# Side-chain swaps in a nanobody against a tail fiber assembly protein

The site on this Enterobacterales tail fiber assembly protein posed a problem of mixed chemistry. Its helices and loops placed aromatic and aliphatic side chains among polar and charged ones, so a binder had to cover nonpolar surface without depriving polar groups of partners.

Target sequence: KPHFVATFRAKADSEISWRQDAVDAGIATDEETSTLTQWKKYRVLLMRVDTSTAPDIEWPTPPAAQAR

Starting design, a 117-residue nanobody (VHH): EVQLVESGGGLVQPGGSLRLSCAASGGTISDLILGWFRQAPGKEREFVAAILAPFGVAAYADSVKGRFTISADNSKNTAYLQMNSLKPEDTAVYYCAKIGARGPYDWGQGTLVTVSS

Predicted structure:
């Protein structure tokens, strides 16, 4: 399984947590609110990858070496 | 649909450096997760690095941590893999791919990196 999911998930949790606190406290900037929405979108994507149990998550065979 | 083209491969001596590029066309990388993967002759493909392009957040395989850096330049619609302190075991065809819920897809055609004396 890809190792990046745990790393990206931890980062997303951190970035969401403090921005959500700012929104909840009524002091979030427009940038903070927009970025919060974007991080939530990516966290959903990461959860879908992380919760996949399909045994067909196999890497496709790469194309032949650099010949074009 | 977004198409990816790898470039920057070549022959380099051990200890050397090389930068790979993954140029996208037909769409933006700014909302994608992109990854670099490699396959050495006679071996299975392996994950090298991934980046969450809009935020520049990166993850690496243990074998390349501290030596390789993945980055994205959204204004050039291109991701990069900076490879430093190269070793013969880094010899492989390097591929760029999008990463979705089912794993990597829309692979590029690959660029060969050979690390040899």
């Amino acid at each position: 399984k890809p190792h990046f999911v745990a790393t990206f998930r931890a980062k997303a949790d951190s970035e969401i947590s403090w921005r959500q606190d700012a929104v909840d406290a009524g002091i979030a900037t427009d940038e903070e609110t927009s970025t919060l929405t974007q991080w939530k979108k990516y966290r959903v994507l990461l959860m879908r990858v992380d919760t996949s149990t399909a045994p067909d998550i196999e890497w496709p065979t790469p194309p032949a070496a650099q010949a074009r | 649909e977004v198409q990816l083209v790898e470039s920057g491969g070549g022959l380099v001596q051990p200890g050397g450096s090389l930068r790979l590029s993954c140029a996208a066309s037909g769409g933006t990388i700014s909302d994608l997760i992109l990854g670099w993967f490699r396959q050495a002759p006679g071996k299975e493909r392996e994950f090298v690095a991934a980046i969450l392009a809009p935020f520049g957040v990166a993850a690496y395989a243990d074998s390349v941590k501290g030596r390789f850096t993945i980055s994205a330049d959204n204004s050039k619609n291109t991701a990069y893999l900076q490879m430093n302190s190269l070793k013969p075991e880094d010899t492989a065809v390097y591929y760029c791919a999008k990463i979705g819920a089912r794993g990597p897809y829309d692979w590029g055609q690959g660029t060969l990196v050979t690390v040899s004396s």

All structures and effects were obtained by computation, not by experiment. Residues are numbered sequentially along each chain, not by an antibody convention.

In the starting model, the binder's second complementarity-determining loop (CDR2) lay against target helix residues including F4, F8, W39 and Y42. CDR1 met target K41, Y42 and L45, and CDR3 reached target F4, R48 and W59. The framework touched target F4 and the loop from W59 to P63.

## 1. A53V/P104F

The verdict on A53V/P104F was a predicted gain in binding over the starting design. In CDR3, P104 had rested on target W59, whereas F104 met target F4. CDR2 position 53 had no steady contact before or after. The pose shifted, breaking the salt bridge from binder D31 to target K41 and separating binder F37 and A101 from target W59 and R48, respectively. The new aromatic pairing may have outweighed these losses, although neither swap could be credited alone. Both were carried forward.

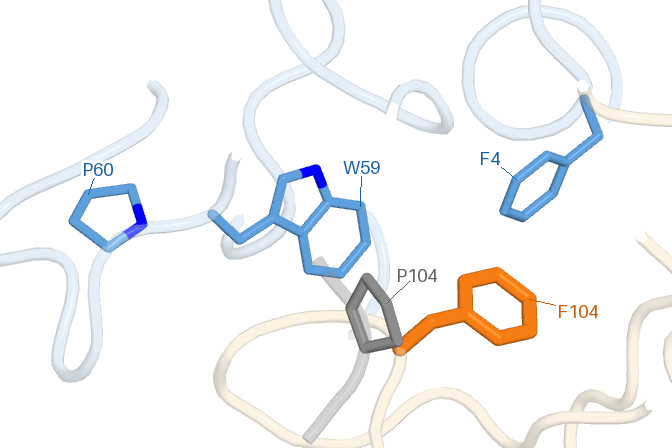
P104F with target F4, W59 and P60, showing the old side chain in gray, the new one in orange and target residues in blue. Each close-up shows one of several predicted models, with close polar atoms joined by dashes; some don't hold up in repeat predictions, and the text doesn't count them.

## 2. F55M

The F55M variant was predicted to associate with the target about as readily as the best design so far. In CDR2, F55 had touched target Q38, W39 and Y42. Methionine retained the first two, and binder F104 gained target E58. A flexible nonpolar chain apparently could stand in for the ring, but the swap was not kept.

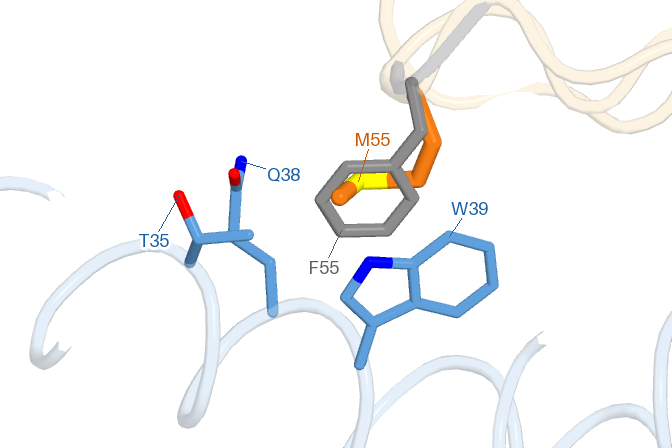
F55M beside target T35, Q38 and W39, with the old binder superposed on the new pose.

## 3. F55Y

With F55Y, predicted binding deteriorated relative to the best design so far. The variant could not be placed reliably, leaving the fate of the contacts with target Q38, W39 and Y42 unknown. Since methionine had been tolerated, the added hydroxyl may have been unwelcome in a largely nonpolar environment.

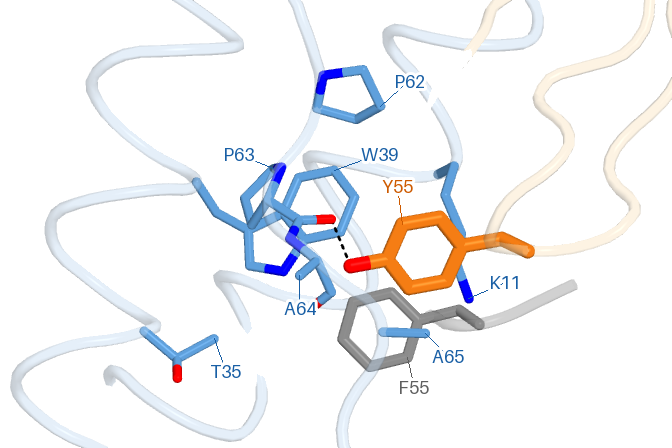
F55Y with target residues including K11, T35, W39 and P62.

## 4. D31L

D31L was judged neutral for predicted binding. This CDR1 position kept its backbone hydrogen bond to target Y42, suggesting that the aspartate's charge was dispensable. As the pose shifted, binder W107 reached target W59 and binder F55 left target Q38. The swap was not adopted.

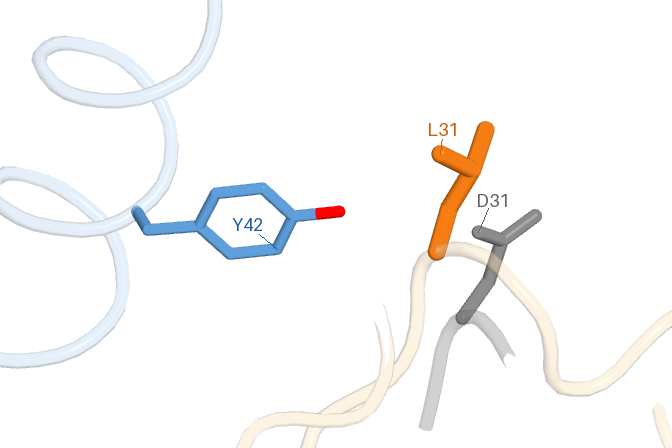
D31L beside target Y42.

## 5. A50W

The A50W variant was expected to associate far less readily than the best design so far. The methyl group of A50, in CDR2, had fitted against target F4 and F8. No dependable pose emerged with tryptophan, plausibly because an indole needed much more room than those rings allowed.

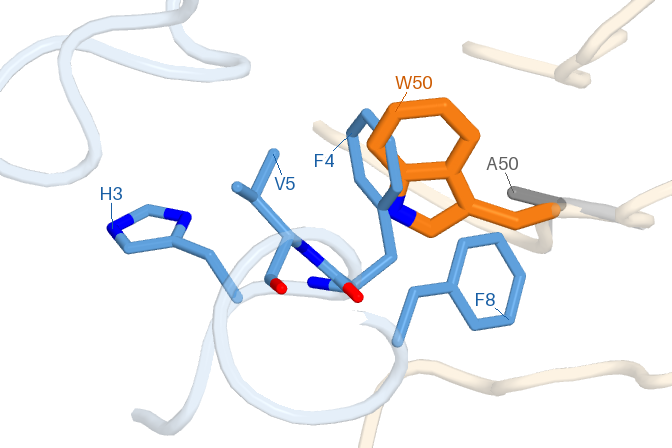
A50W superposed on the earlier design's pose, with target H3, F4, V5 and F8.

## 6. D31T

For D31T, modelled binding fell below that of the best design so far. D31 had formed a backbone hydrogen bond to target Y42, but the variant's placement was too uncertain to assign contacts. Because leucine had been tolerated, loss of charge alone was an unlikely cause, and the result remained unexplained.

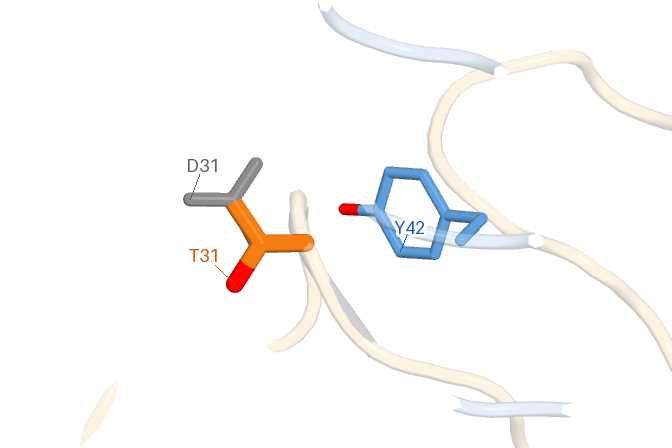
D31T overlaid on the earlier design's pose, near target Y42.

## 7. P54F

The verdict on P54F was a predicted gain. In CDR2, proline had touched only target Y42, while phenylalanine lay against both Q38 and Y42 and added a backbone hydrogen bond to the latter. In the shifted pose, binder L32 and V53 also formed backbone hydrogen bonds to target Y42, binder D31 lost its own, and binder F37 regained target W59. Replacing proline freed a backbone NH and supplied a broad ring, both of which may have helped enclose the tyrosine. The swap was carried forward.

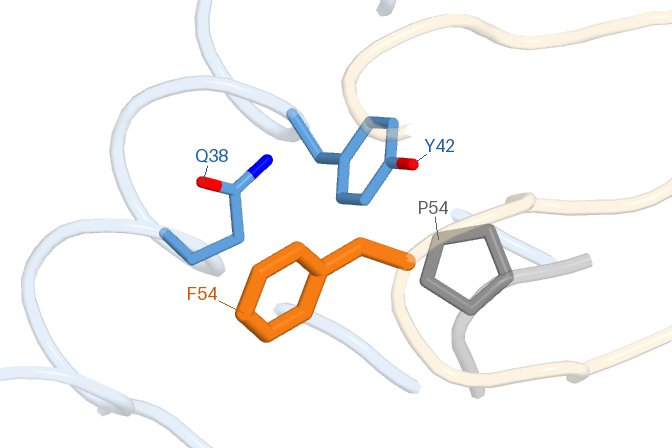
P54F with target Q38 and Y42.

## 8. A101P

The A101P variant was predicted to associate more readily than the best design so far. In CDR3, alanine had only grazed target L45 and R48, whereas proline made a backbone hydrogen bond to R48. Binder I99 gained target L45 and V49, and binder F104 gained target S52. Proline may have held the loop in a shape that matched this helix. The swap joined A53V, P54F and P104F.

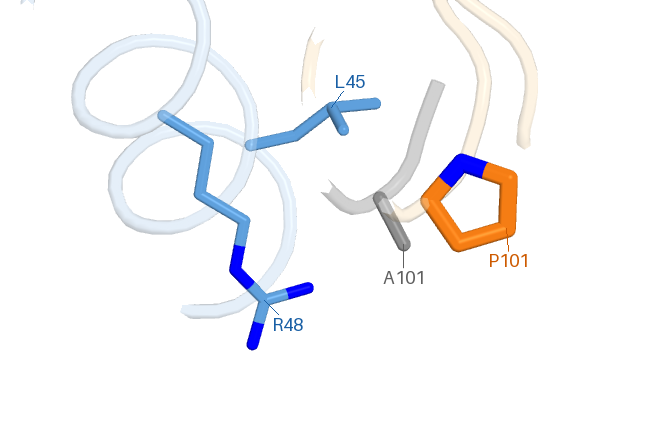
A101P with target L45 and R48.

## 9. A50Q

With A50Q, computed binding deteriorated sharply relative to the best design so far. Alanine had contacted target F4 and F8, but glutamine kept only F4, and binder I99 lost its contact with that ring. A longer, polar side chain probably fitted poorly in this close aromatic environment.

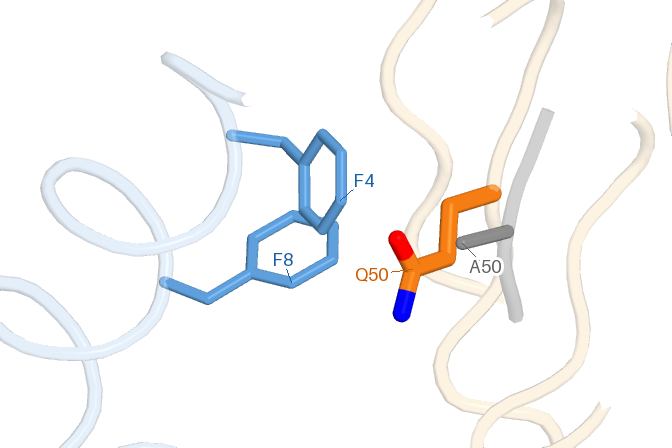
A50Q with target F4 and F8.

## 10. F54R

F54R registered a loss in predicted binding. Arginine preserved the packing against target Q38 and Y42 and the backbone hydrogen bond to Y42, so the contacts did not explain the difference. A neutral ring may have been less costly to bury than a flexible, charged chain.

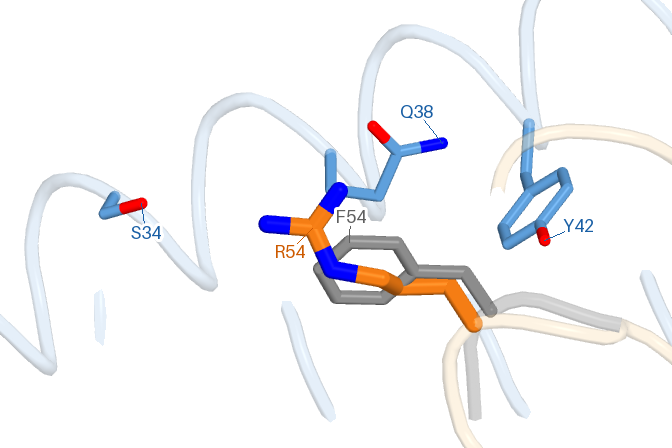
F54R with target S34, Q38 and Y42.

## 11. F104P

The F104P variant, a reversion, was expected to associate less readily than the best design so far. F104 had by then settled against target S52 and D56, while proline met target W59 and P60. Binder D31 gained a hydrogen bond to target Q38, but binder I33 and I99 both lost target L45, and I99 also lost target V49. The phenylalanine therefore seemed to support its neighbors' packing along the helix.

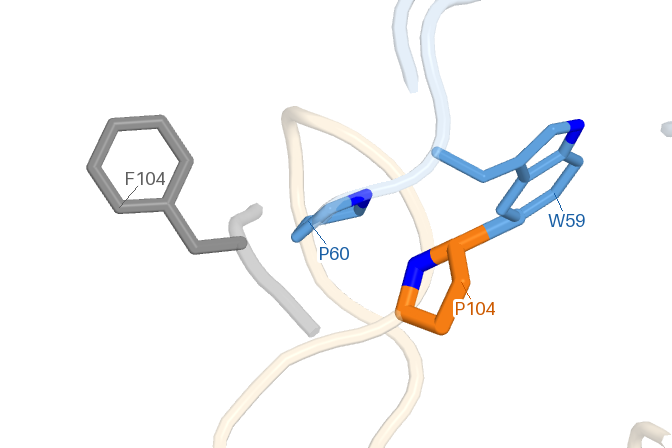
F104P near target W59 and P60, with the old binder superposed on the new pose.

## 12. L52Y

For L52Y, predicted binding dropped far below that of the best design so far. This CDR2 leucine had nestled among target F8, W39 and Y42. The variant had no trustworthy pose, but a larger, rigid ring bearing a hydroxyl may have been too much for that recess.

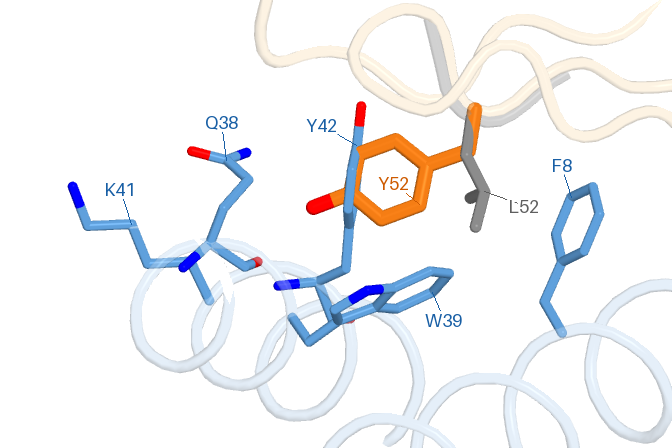
L52Y overlaid on the earlier design's pose, with target F8, Q38, W39, K41 and Y42.

## 13. F54K/F104P

The verdict on F54K/F104P was a large predicted loss. Unlike phenylalanine, K54 only brushed target Q38 and Y42, and the backbone hydrogen bonds from binder positions 32, 53 and 54 to Y42 disappeared. Position 104 exchanged target S52 and D56 for W59, and binder I33 left target L46. F104P alone had cost less, suggesting that the lysine added to the damage.

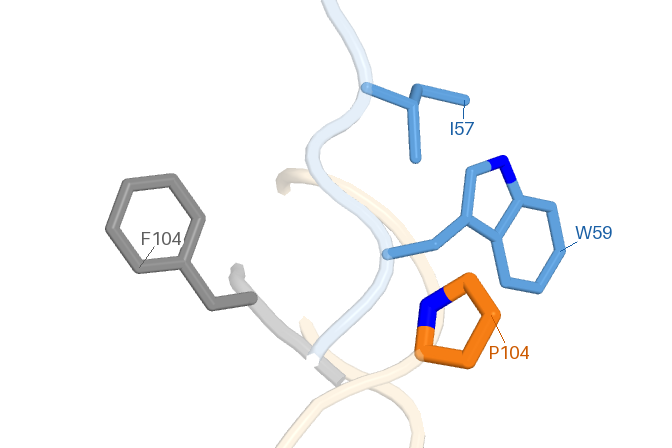
F104P from the double swap, near target I57 and W59, with the old binder superposed on the new pose.

## 14. Y105T

The Y105T variant was predicted to associate less readily than the best design so far. In CDR3, tyrosine had spanned target F4 and W59, whereas threonine made no lasting contact. Binder I99 and F104 lost target L45 and S52, respectively, and binder P101 lost its hydrogen bond to target R48. The large ring probably helped seat the whole loop.

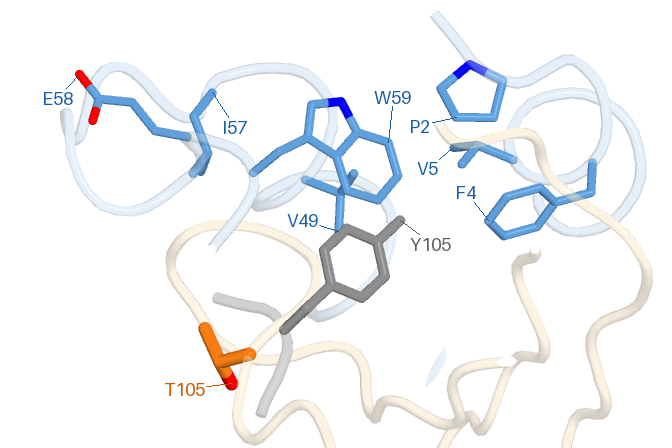
Y105T with target residues including F4, V49 and W59.

## 15. L52V

With L52V, modelled binding deteriorated greatly relative to the best design so far. Valine still touched target F8 and Y42 but no longer reached W39. Binder A59 gained target T7, while binder L32, V53 and F54 lost their backbone hydrogen bonds to target Y42. Together with L52Y, this suggested a recess closely matched to leucine's length and shape.

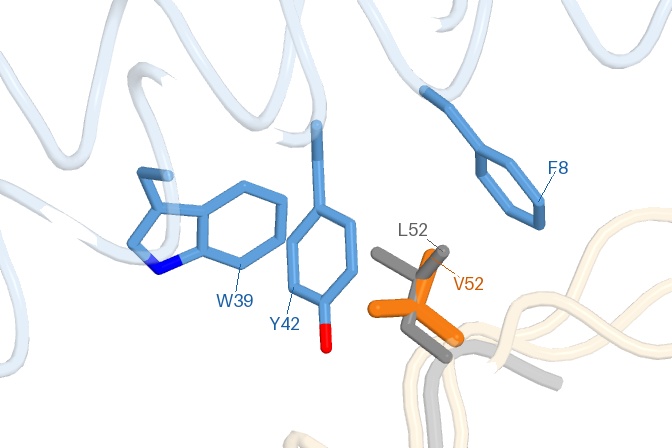
L52V with target F8, W39 and Y42.

## 16. F54K

F54K alone was assessed as a predicted loss. Lysine kept the contact with target Q38 but gave up both the packing and the backbone hydrogen bond to target Y42. As with arginine, a cationic chain appeared to be a poor substitute for the ring.

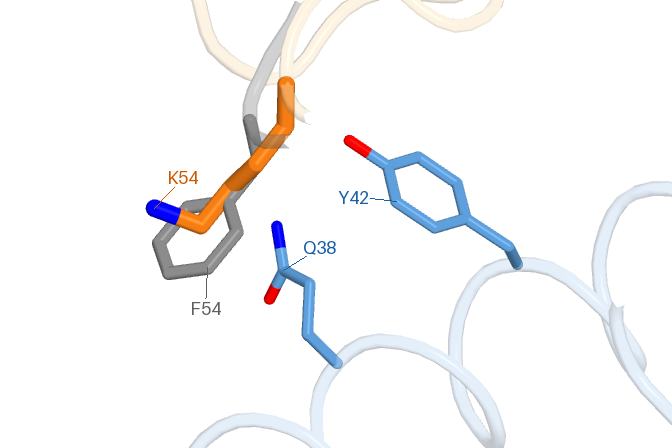
F54K with target Q38 and Y42.

## 17. I99S/G103R

The I99S/G103R variant was expected to associate less readily than the best design so far. In CDR3, I99 had packed against target F4, L45 and V49, whereas serine scarcely reached L45. Position 103 traded glancing contacts with target R48, V49 and S52 for one with E58. In the shifted pose, binder F104 left target S52 and gained F4, binder Y105 lost target F4, and binder D31 hydrogen-bonded to target Q38. Lost nonpolar packing was a plausible cause, but the effects of the two swaps could not be separated.

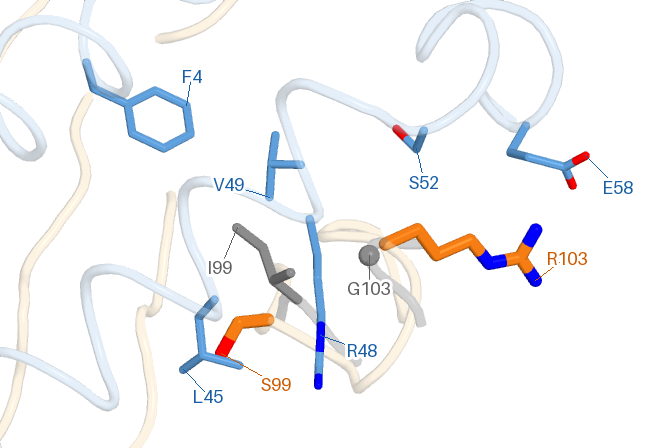
I99S/G103R with target F4, L45, R48, V49, S52 and E58.

## 18. A50L

For A50L, predicted binding fell far below that of the best design so far. Leucine retained alanine's contacts with target F4 and F8, yet binder A59 and I99 lost target F4, and I99 also lost target L45. Because aromatic, polar and aliphatic replacements all fared badly, excess size was the likeliest common cause.

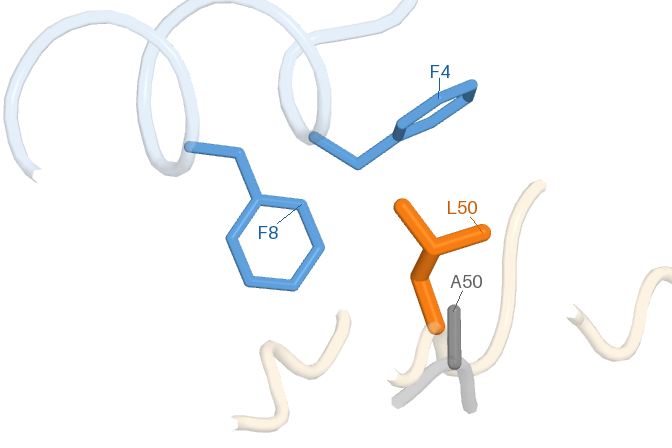
A50L with target F4 and F8.

## The final design and the target's preferences

The best design overall carried A53V/P54F/A101P/P104F. It was predicted to bind far better than the starting design, with moderate confidence in the modelled interface.

Final sequence: EVQLVESGGGLVQPGGSLRLSCAASGGTISDLILGWFRQAPGKEREFVAAILVFFGVAAYADSVKGRFTISADNSKNTAYLQMNSLKPEDTAVYYCAKIGPRGFYDWGQGTLVTVSS

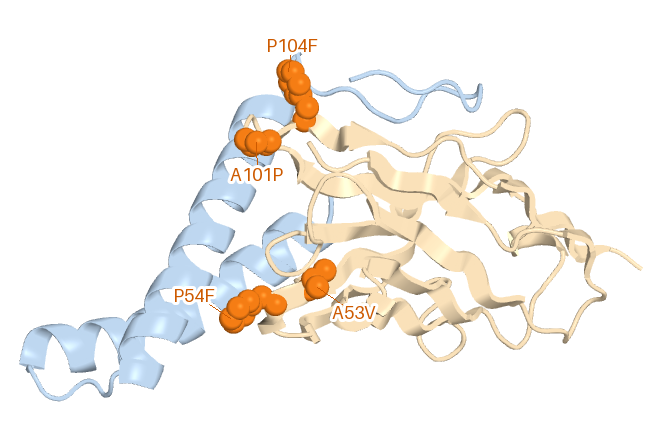
The final complex, with the target in pale blue, the binder in pale orange and side chains that differ from the start as orange spheres.

The predictions favored a closely fitted nonpolar surface over target F4, F8, W39, Y42 and L45, supported by backbone hydrogen bonds to target Y42 and R48. In CDR2, this meant a small alanine at 50, leucine at 52, phenylalanine at 54, and phenylalanine or methionine at 55. In CDR3, they favored proline at 101 and aromatic rings at 104 and 105. Binder I99 appeared to supply useful packing, although neither its contribution nor that of V53 was isolated.

The predictions disfavored added bulk at binder position 50, a shorter or larger side chain at 52, positive charge at 54, tyrosine at 55, threonine at 31, and removal of the aromatic ring at 104 or 105. Nonpolar character alone did not suffice: the favored side chains also appeared to let their neighbors stay against the target.